Side-chain changes in a nanobody against a YCII-related protein

The target was a YCII-related domain-containing protein from the Terrabacteria group.

Target sequence: MLFMLIVKASKNSESGNFPDVNLIEAMNKYNENLINSGVRIMAKGLKPSSNGIRISYLKPGEKPVVTEGPFEEIQELIAGFIVIDVKSREEAIKWAMEMPDPQGYGEGQIELREFF

Starting nanobody, numbered sequentially along the chain: EVQLVESGGGLVQPGGSLRLSCAASGFSDFEFYNIHWVRRAPGKGEELVARIFLYSGSTYYADSVKGRFTISADISKNTAYLQMNSLRVEDTAVYYCARSEANYLFVFDDDDYDHWGQGTLVTVSS

Every structure and binding outcome here came from prediction, and none was measured.

The first variant combined F106→W and D109→Y in the binder's CDR3. F106 had rested against target V7, M27, K44, G80, F81 and I82, and D109 had formed a salt bridge with target K44. Against the target, the pair made for a worse predicted binder, so the starting design remained the incumbent, the best so far. No reliable pose emerged. Crowding by tryptophan or loss of the charge pair could have been responsible.

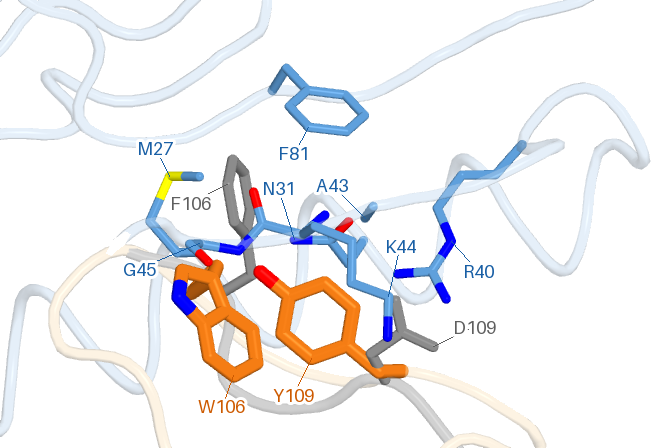
F106→W and D109→Y near target M27, R40, K44 and F81, with old side chains gray, new ones orange and target residues blue. In every panel, a dashed line is a polar contact in that particular model; the text follows the consensus of the predictions, so the two can differ.

Next came F53→M and S56→V in CDR2, where F53 had touched target F18 and I24, and S56 target V21 and I24. The computed effect was about neutral, and neither change was kept. V56 retained serine's partners, M53 shifted to target N28, and binder F106 lost target M27. Both positions seemed to tolerate these nonpolar replacements.

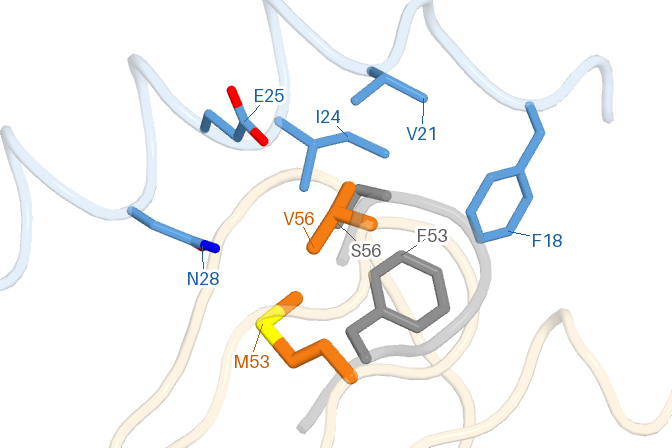
F53→M and S56→V beside target F18, V21, I24 and N28.

N103→E was paired with F106→M. N103 had only grazed target K44 and G45, while F106 had occupied the patch around target F81. Swapping these in left an about equally good binder in the prediction, and the incumbent stayed. E103 hydrogen-bonded to the backbone of target G45, M106 touched only target I24, and several other contacts shifted. New polar bonding may have offset the reduced packing.

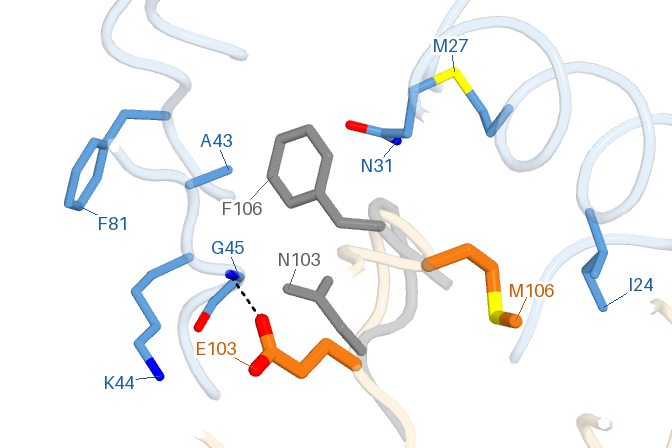
N103→E and F106→M among target I24, M27, G45 and F81.

F32→Y in CDR1 and Y104→V in CDR3 altered residues that had both leaned on target F18. Y104 had also touched target G16 and hydrogen-bonded to its backbone. Taken together, the changes appeared to disfavor predicted binding and were dropped. The variant could not be placed with confidence. Valine may have been too short to replace the ring, though an effect of Y32 could not be excluded.

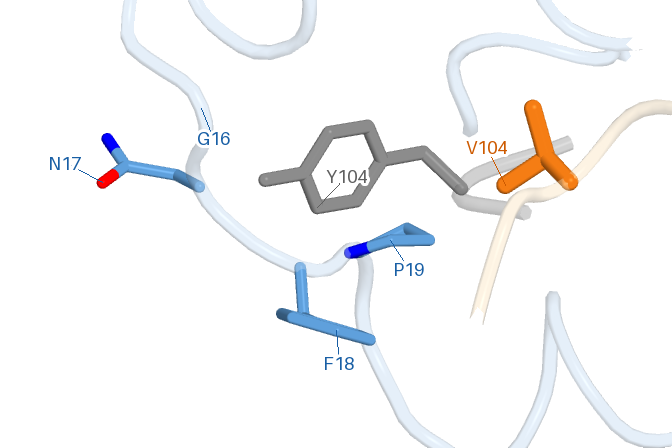
Y104→V near target G16, F18 and P19, with the variant overlaid on the incumbent's pose.

N103→H alone replaced the asparagine that had skimmed target K44 and G45. With this change, modelled binding held roughly steady, and the incumbent stood. H103 settled against target G45, while binder Y104 lost its packing with target G16, and F106 with target F81. The small gain and losses plausibly cancelled.

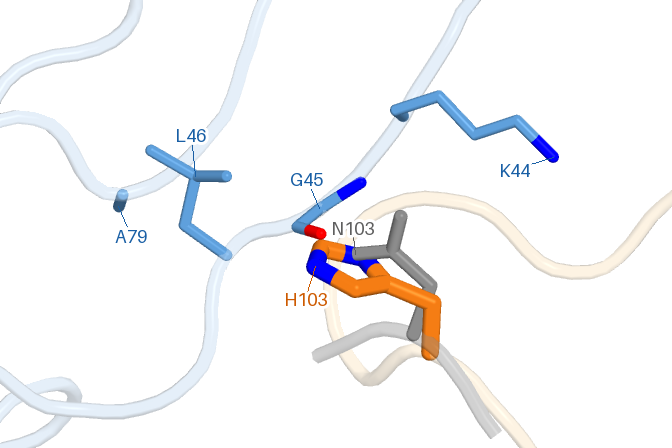
N103→H beside target K44, G45, L46 and A79.

In CDR2, R51→N accompanied S58→Q. R51 had hydrogen-bonded to target N28, and S58 had brushed target I24, E25 and N28. For predicted binding, the pair was detrimental and was set aside. The pose was too uncertain to read contacts from. Asparagine may have lacked arginine's reach, but the changes were not tested separately.

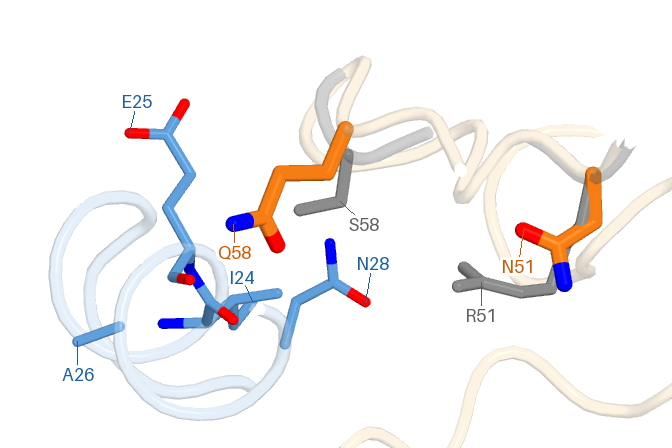
R51→N and S58→Q near target I24, E25 and N28, with the variant superimposed on the incumbent's pose.

Another variant carried Y55→W in CDR2 and L105→M in CDR3. Y55 had lain against target F18 and I24, and L105 against target V7, A79 and P102. These changes made for a worse computed binder and were not retained. No dependable pose was found. Since both replacements were hydrophobic, shape was a likelier problem than polarity.

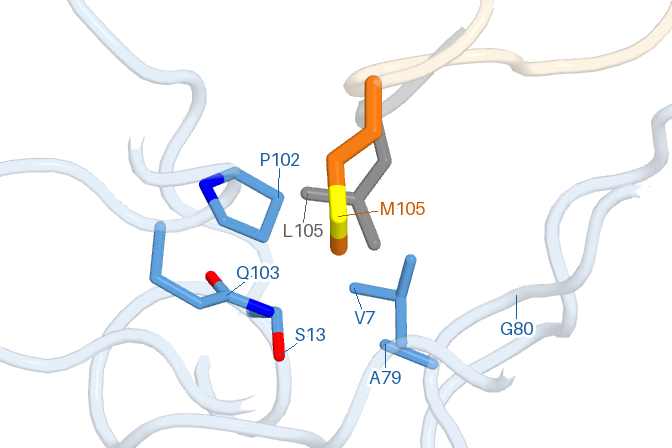
L105→M among target V7, A79, G80 and P102.

V107→Q changed a CDR3 residue that had touched I24 and N28 on a target helix. The predicted effect was roughly neutral, so valine stayed. Q107 kept target I24 but not N28, and binder L105 lost target V7. Position 107 apparently did not require a small hydrophobic side chain.

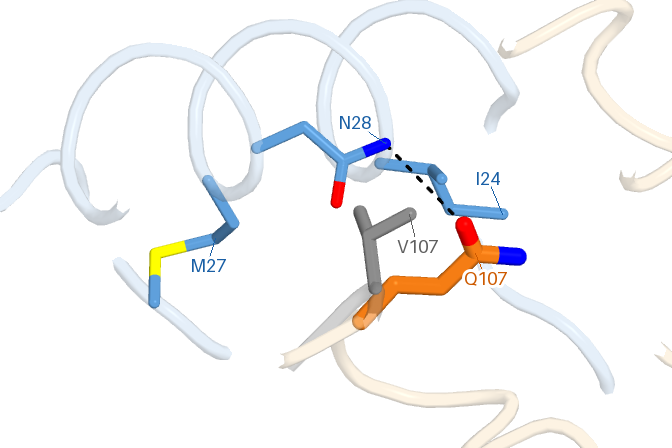
V107→Q beside target I24, M27 and N28.

D112→E lengthened an acidic CDR3 side chain that had paired with target K44. Swapping it in left expected binding about equally strong, and it was not adopted. E112 made no lasting target contact. Elsewhere the interface rearranged: binder Y104 traded packing with target G16 and F18 for contacts with I24 and P102, and binder Y55 bonded to the backbone of target P19. The salt bridge seemed dispensable, or its loss was compensated.

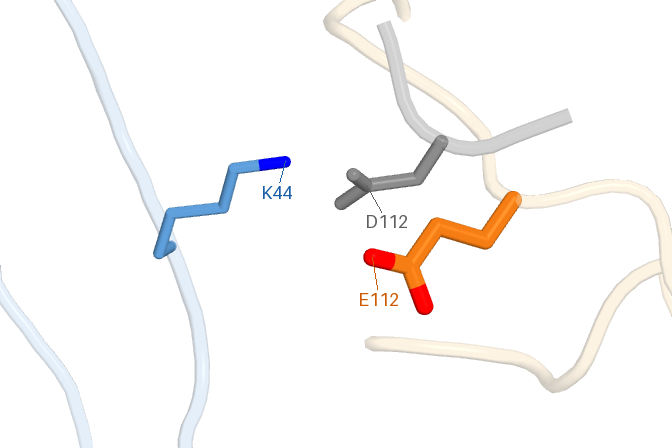
D112→E with target K44.

S58→I replaced the CDR2 serine that had scarcely reached target I24, E25 and N28. Taken on its own, it appeared to favor predicted binding, and this variant became the incumbent. I58 packed against those same helix residues, probably because its larger nonpolar side chain covered surface that serine left open. Binder Y55 gained a hydrogen bond to the backbone of target P19, while binder S56 loosened from target V21 and I24, and Y104 from target G16.

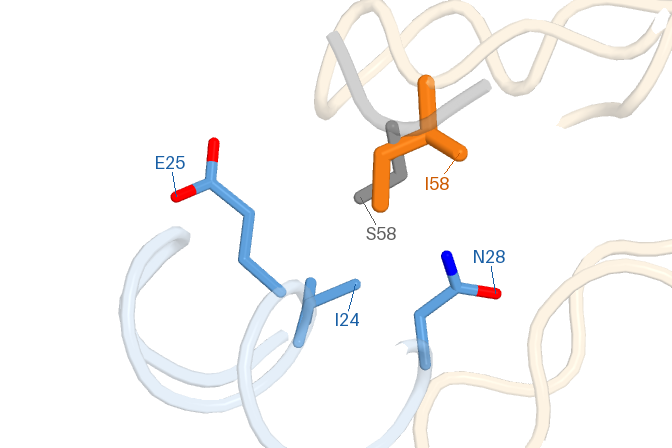
S58→I beside target I24, E25 and N28.

On that background came S56→I and L105→I. S56 had lightly touched target V21 and I24, and L105 had nestled among target V7, A79 and P102. With both changes, predicted binding weakened sharply, and the incumbent stayed. I56 packed against target V21 and I24, but I105 kept only V7, and binder Y55 lost its bond to target P19. Isoleucine branches closer to the backbone than leucine and may have fitted poorly at 105, although bulk at 56 could also have contributed.

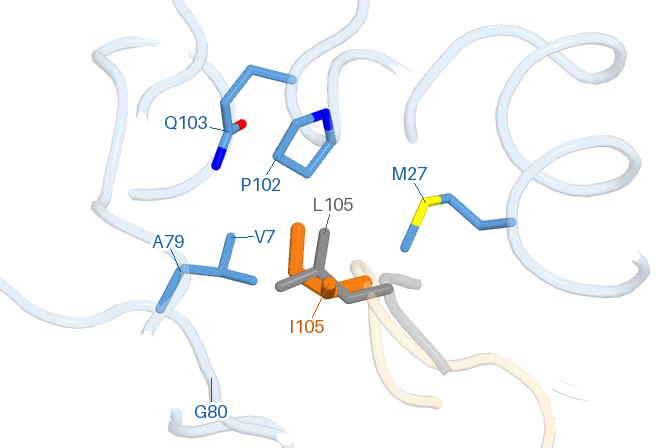
L105→I among target V7, M27, A79 and P102.

N103→H was then combined with D112→R. In the incumbent, N103 had only skirted target K44 and G45, and D112 no longer had a stable partner on the target. For modelled binding, the pair was beneficial, and both changes were carried forward. H103 lay against target G45 and hydrogen-bonded to the backbones of target L46 and A79, while binder L105 gained target M27. R112 found no lasting contact. The histidine bonds, absent when N103→H was tried alone, offered a plausible explanation, but they may have depended on I58 or R112, and the charge reversal could have mattered in itself.

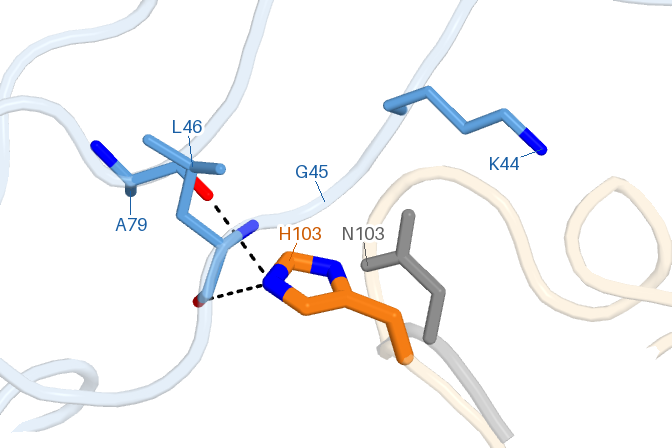
N103→H with target K44, G45, L46 and A79.

F32→R and I58→V followed. F32 had contacted target F18, and I58 target I24, E25 and N28. Against the target, they made for a worse predicted binder and were discarded. R32 still touched target F18 and added a hydrogen bond to the backbone of G16, whereas V58 lost target I24. Reduced coverage of the helix would fit the earlier result at 58, though arginine might have shared the blame.

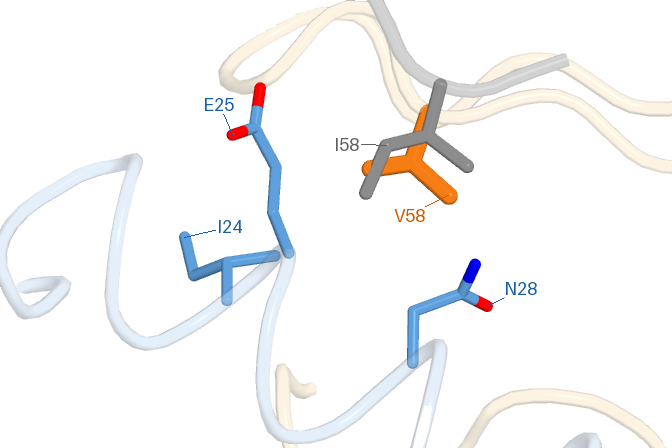
I58→V beside target I24, E25 and N28.

E101→S replaced the CDR3 glutamate that had formed a salt bridge with target K47. The computed effect on binding was strongly unfavorable, so glutamate stayed. S101 held no persistent target contact, and no other contacts changed. Short and uncharged, serine could not pair with lysine in the same way, which pointed to this salt bridge as an important anchor.

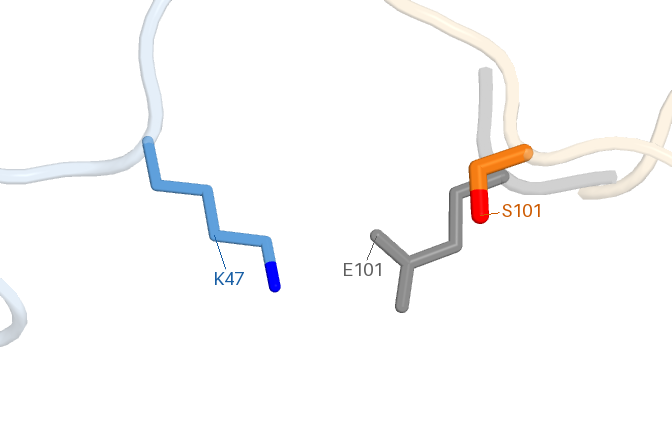
E101→S with target K47.

S56→A was joined with D110→Y. S56 had made only glancing contact with target V21, I24 and E25, as had D110 with target K44. Swapping these in left a stronger predicted binder, which became the incumbent. A56 packed against target I24, while Y110 had no steady partner. Binder Y104 gained target Q103, and I58 lost target E25. A small nonpolar group may have suited the helix surface, but the contacts did not reveal what Y110 contributed.

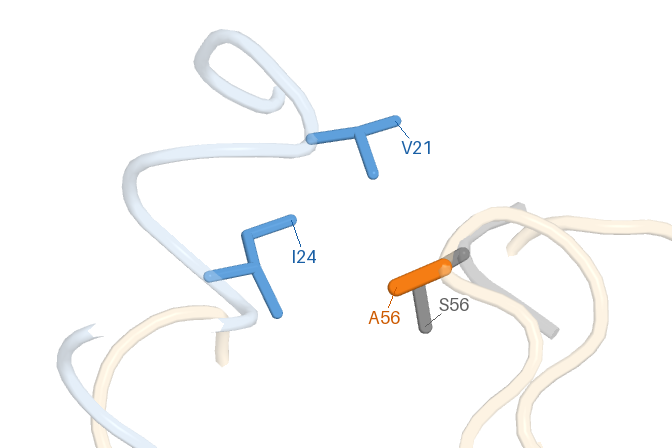
S56→A beside target V21 and I24.

H103→I replaced the histidine that had touched target G45 and bonded to the backbones of target L46 and A79. Taken on its own, it appeared to disfavor predicted binding greatly, and histidine was retained. I103 still touched G45, but its side chain could form no hydrogen bonds, the likeliest cause of the drop. Neighboring binder residues Y104, L105 and F106 also lost target Q103, M27 and N31, respectively.

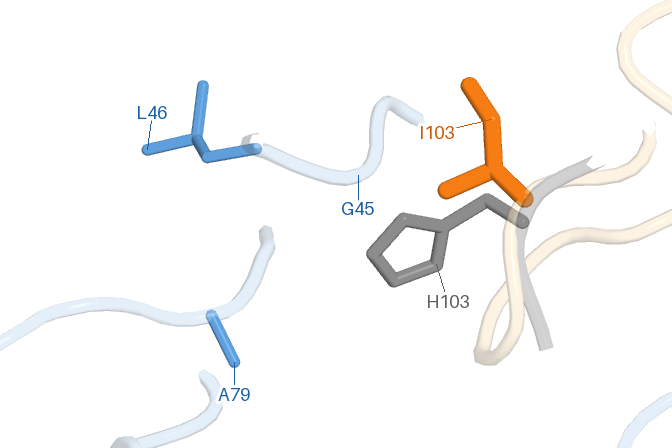
H103→I beside target G45, L46 and A79.

The best design overall carried S56→A, S58→I, N103→H, D110→Y and D112→R. It was predicted to bind far better than the start, with moderate confidence in the modelled interface.

Its sequence: EVQLVESGGGLVQPGGSLRLSCAASGFSDFEFYNIHWVRRAPGKGEELVARIFLYAGITYYADSVKGRFTISADISKNTAYLQMNSLRVEDTAVYYCARSEAHYLFVFDYDRYDHWGQGTLVTVSS

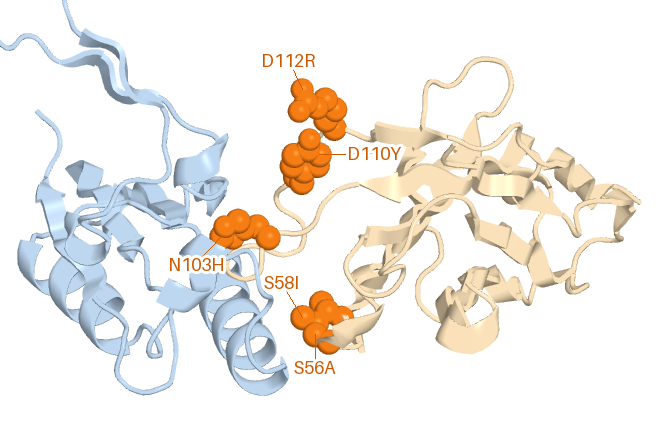
The whole final complex, with the target pale blue, the binder pale orange and side chains that differ from the start shown as orange spheres.

The predictions favored a binder whose CDR3 combined polar anchors with hydrophobic packing. The clearest preferences were an acid at 101 facing target K47 and a hydrogen-bonding histidine at 103 reaching the backbone of target L46 and A79. Beside these, binder Y104 lay against target F18, P19 and Q103, L105 against V7, M27, A79 and P102, and F106 against the strands around K44 and F81. Those binder positions were changed only in pairs, so their individual needs were less certain.

Along the target helix, the predictions favored isoleucine at binder 58 and, in company with Y110, alanine at 56, while the binder's aromatic F32, F53 and Y55 gathered around target F18. Binder D109 and D111 paired with target R40 and K44, whereas an acid at 112 appeared unnecessary. The predictions argued most clearly against serine at 101 and isoleucine at 103. Less directly, they cautioned against shortening 51, 58 or 104, reshaping leucine 105, or placing tryptophan at 55 or 106.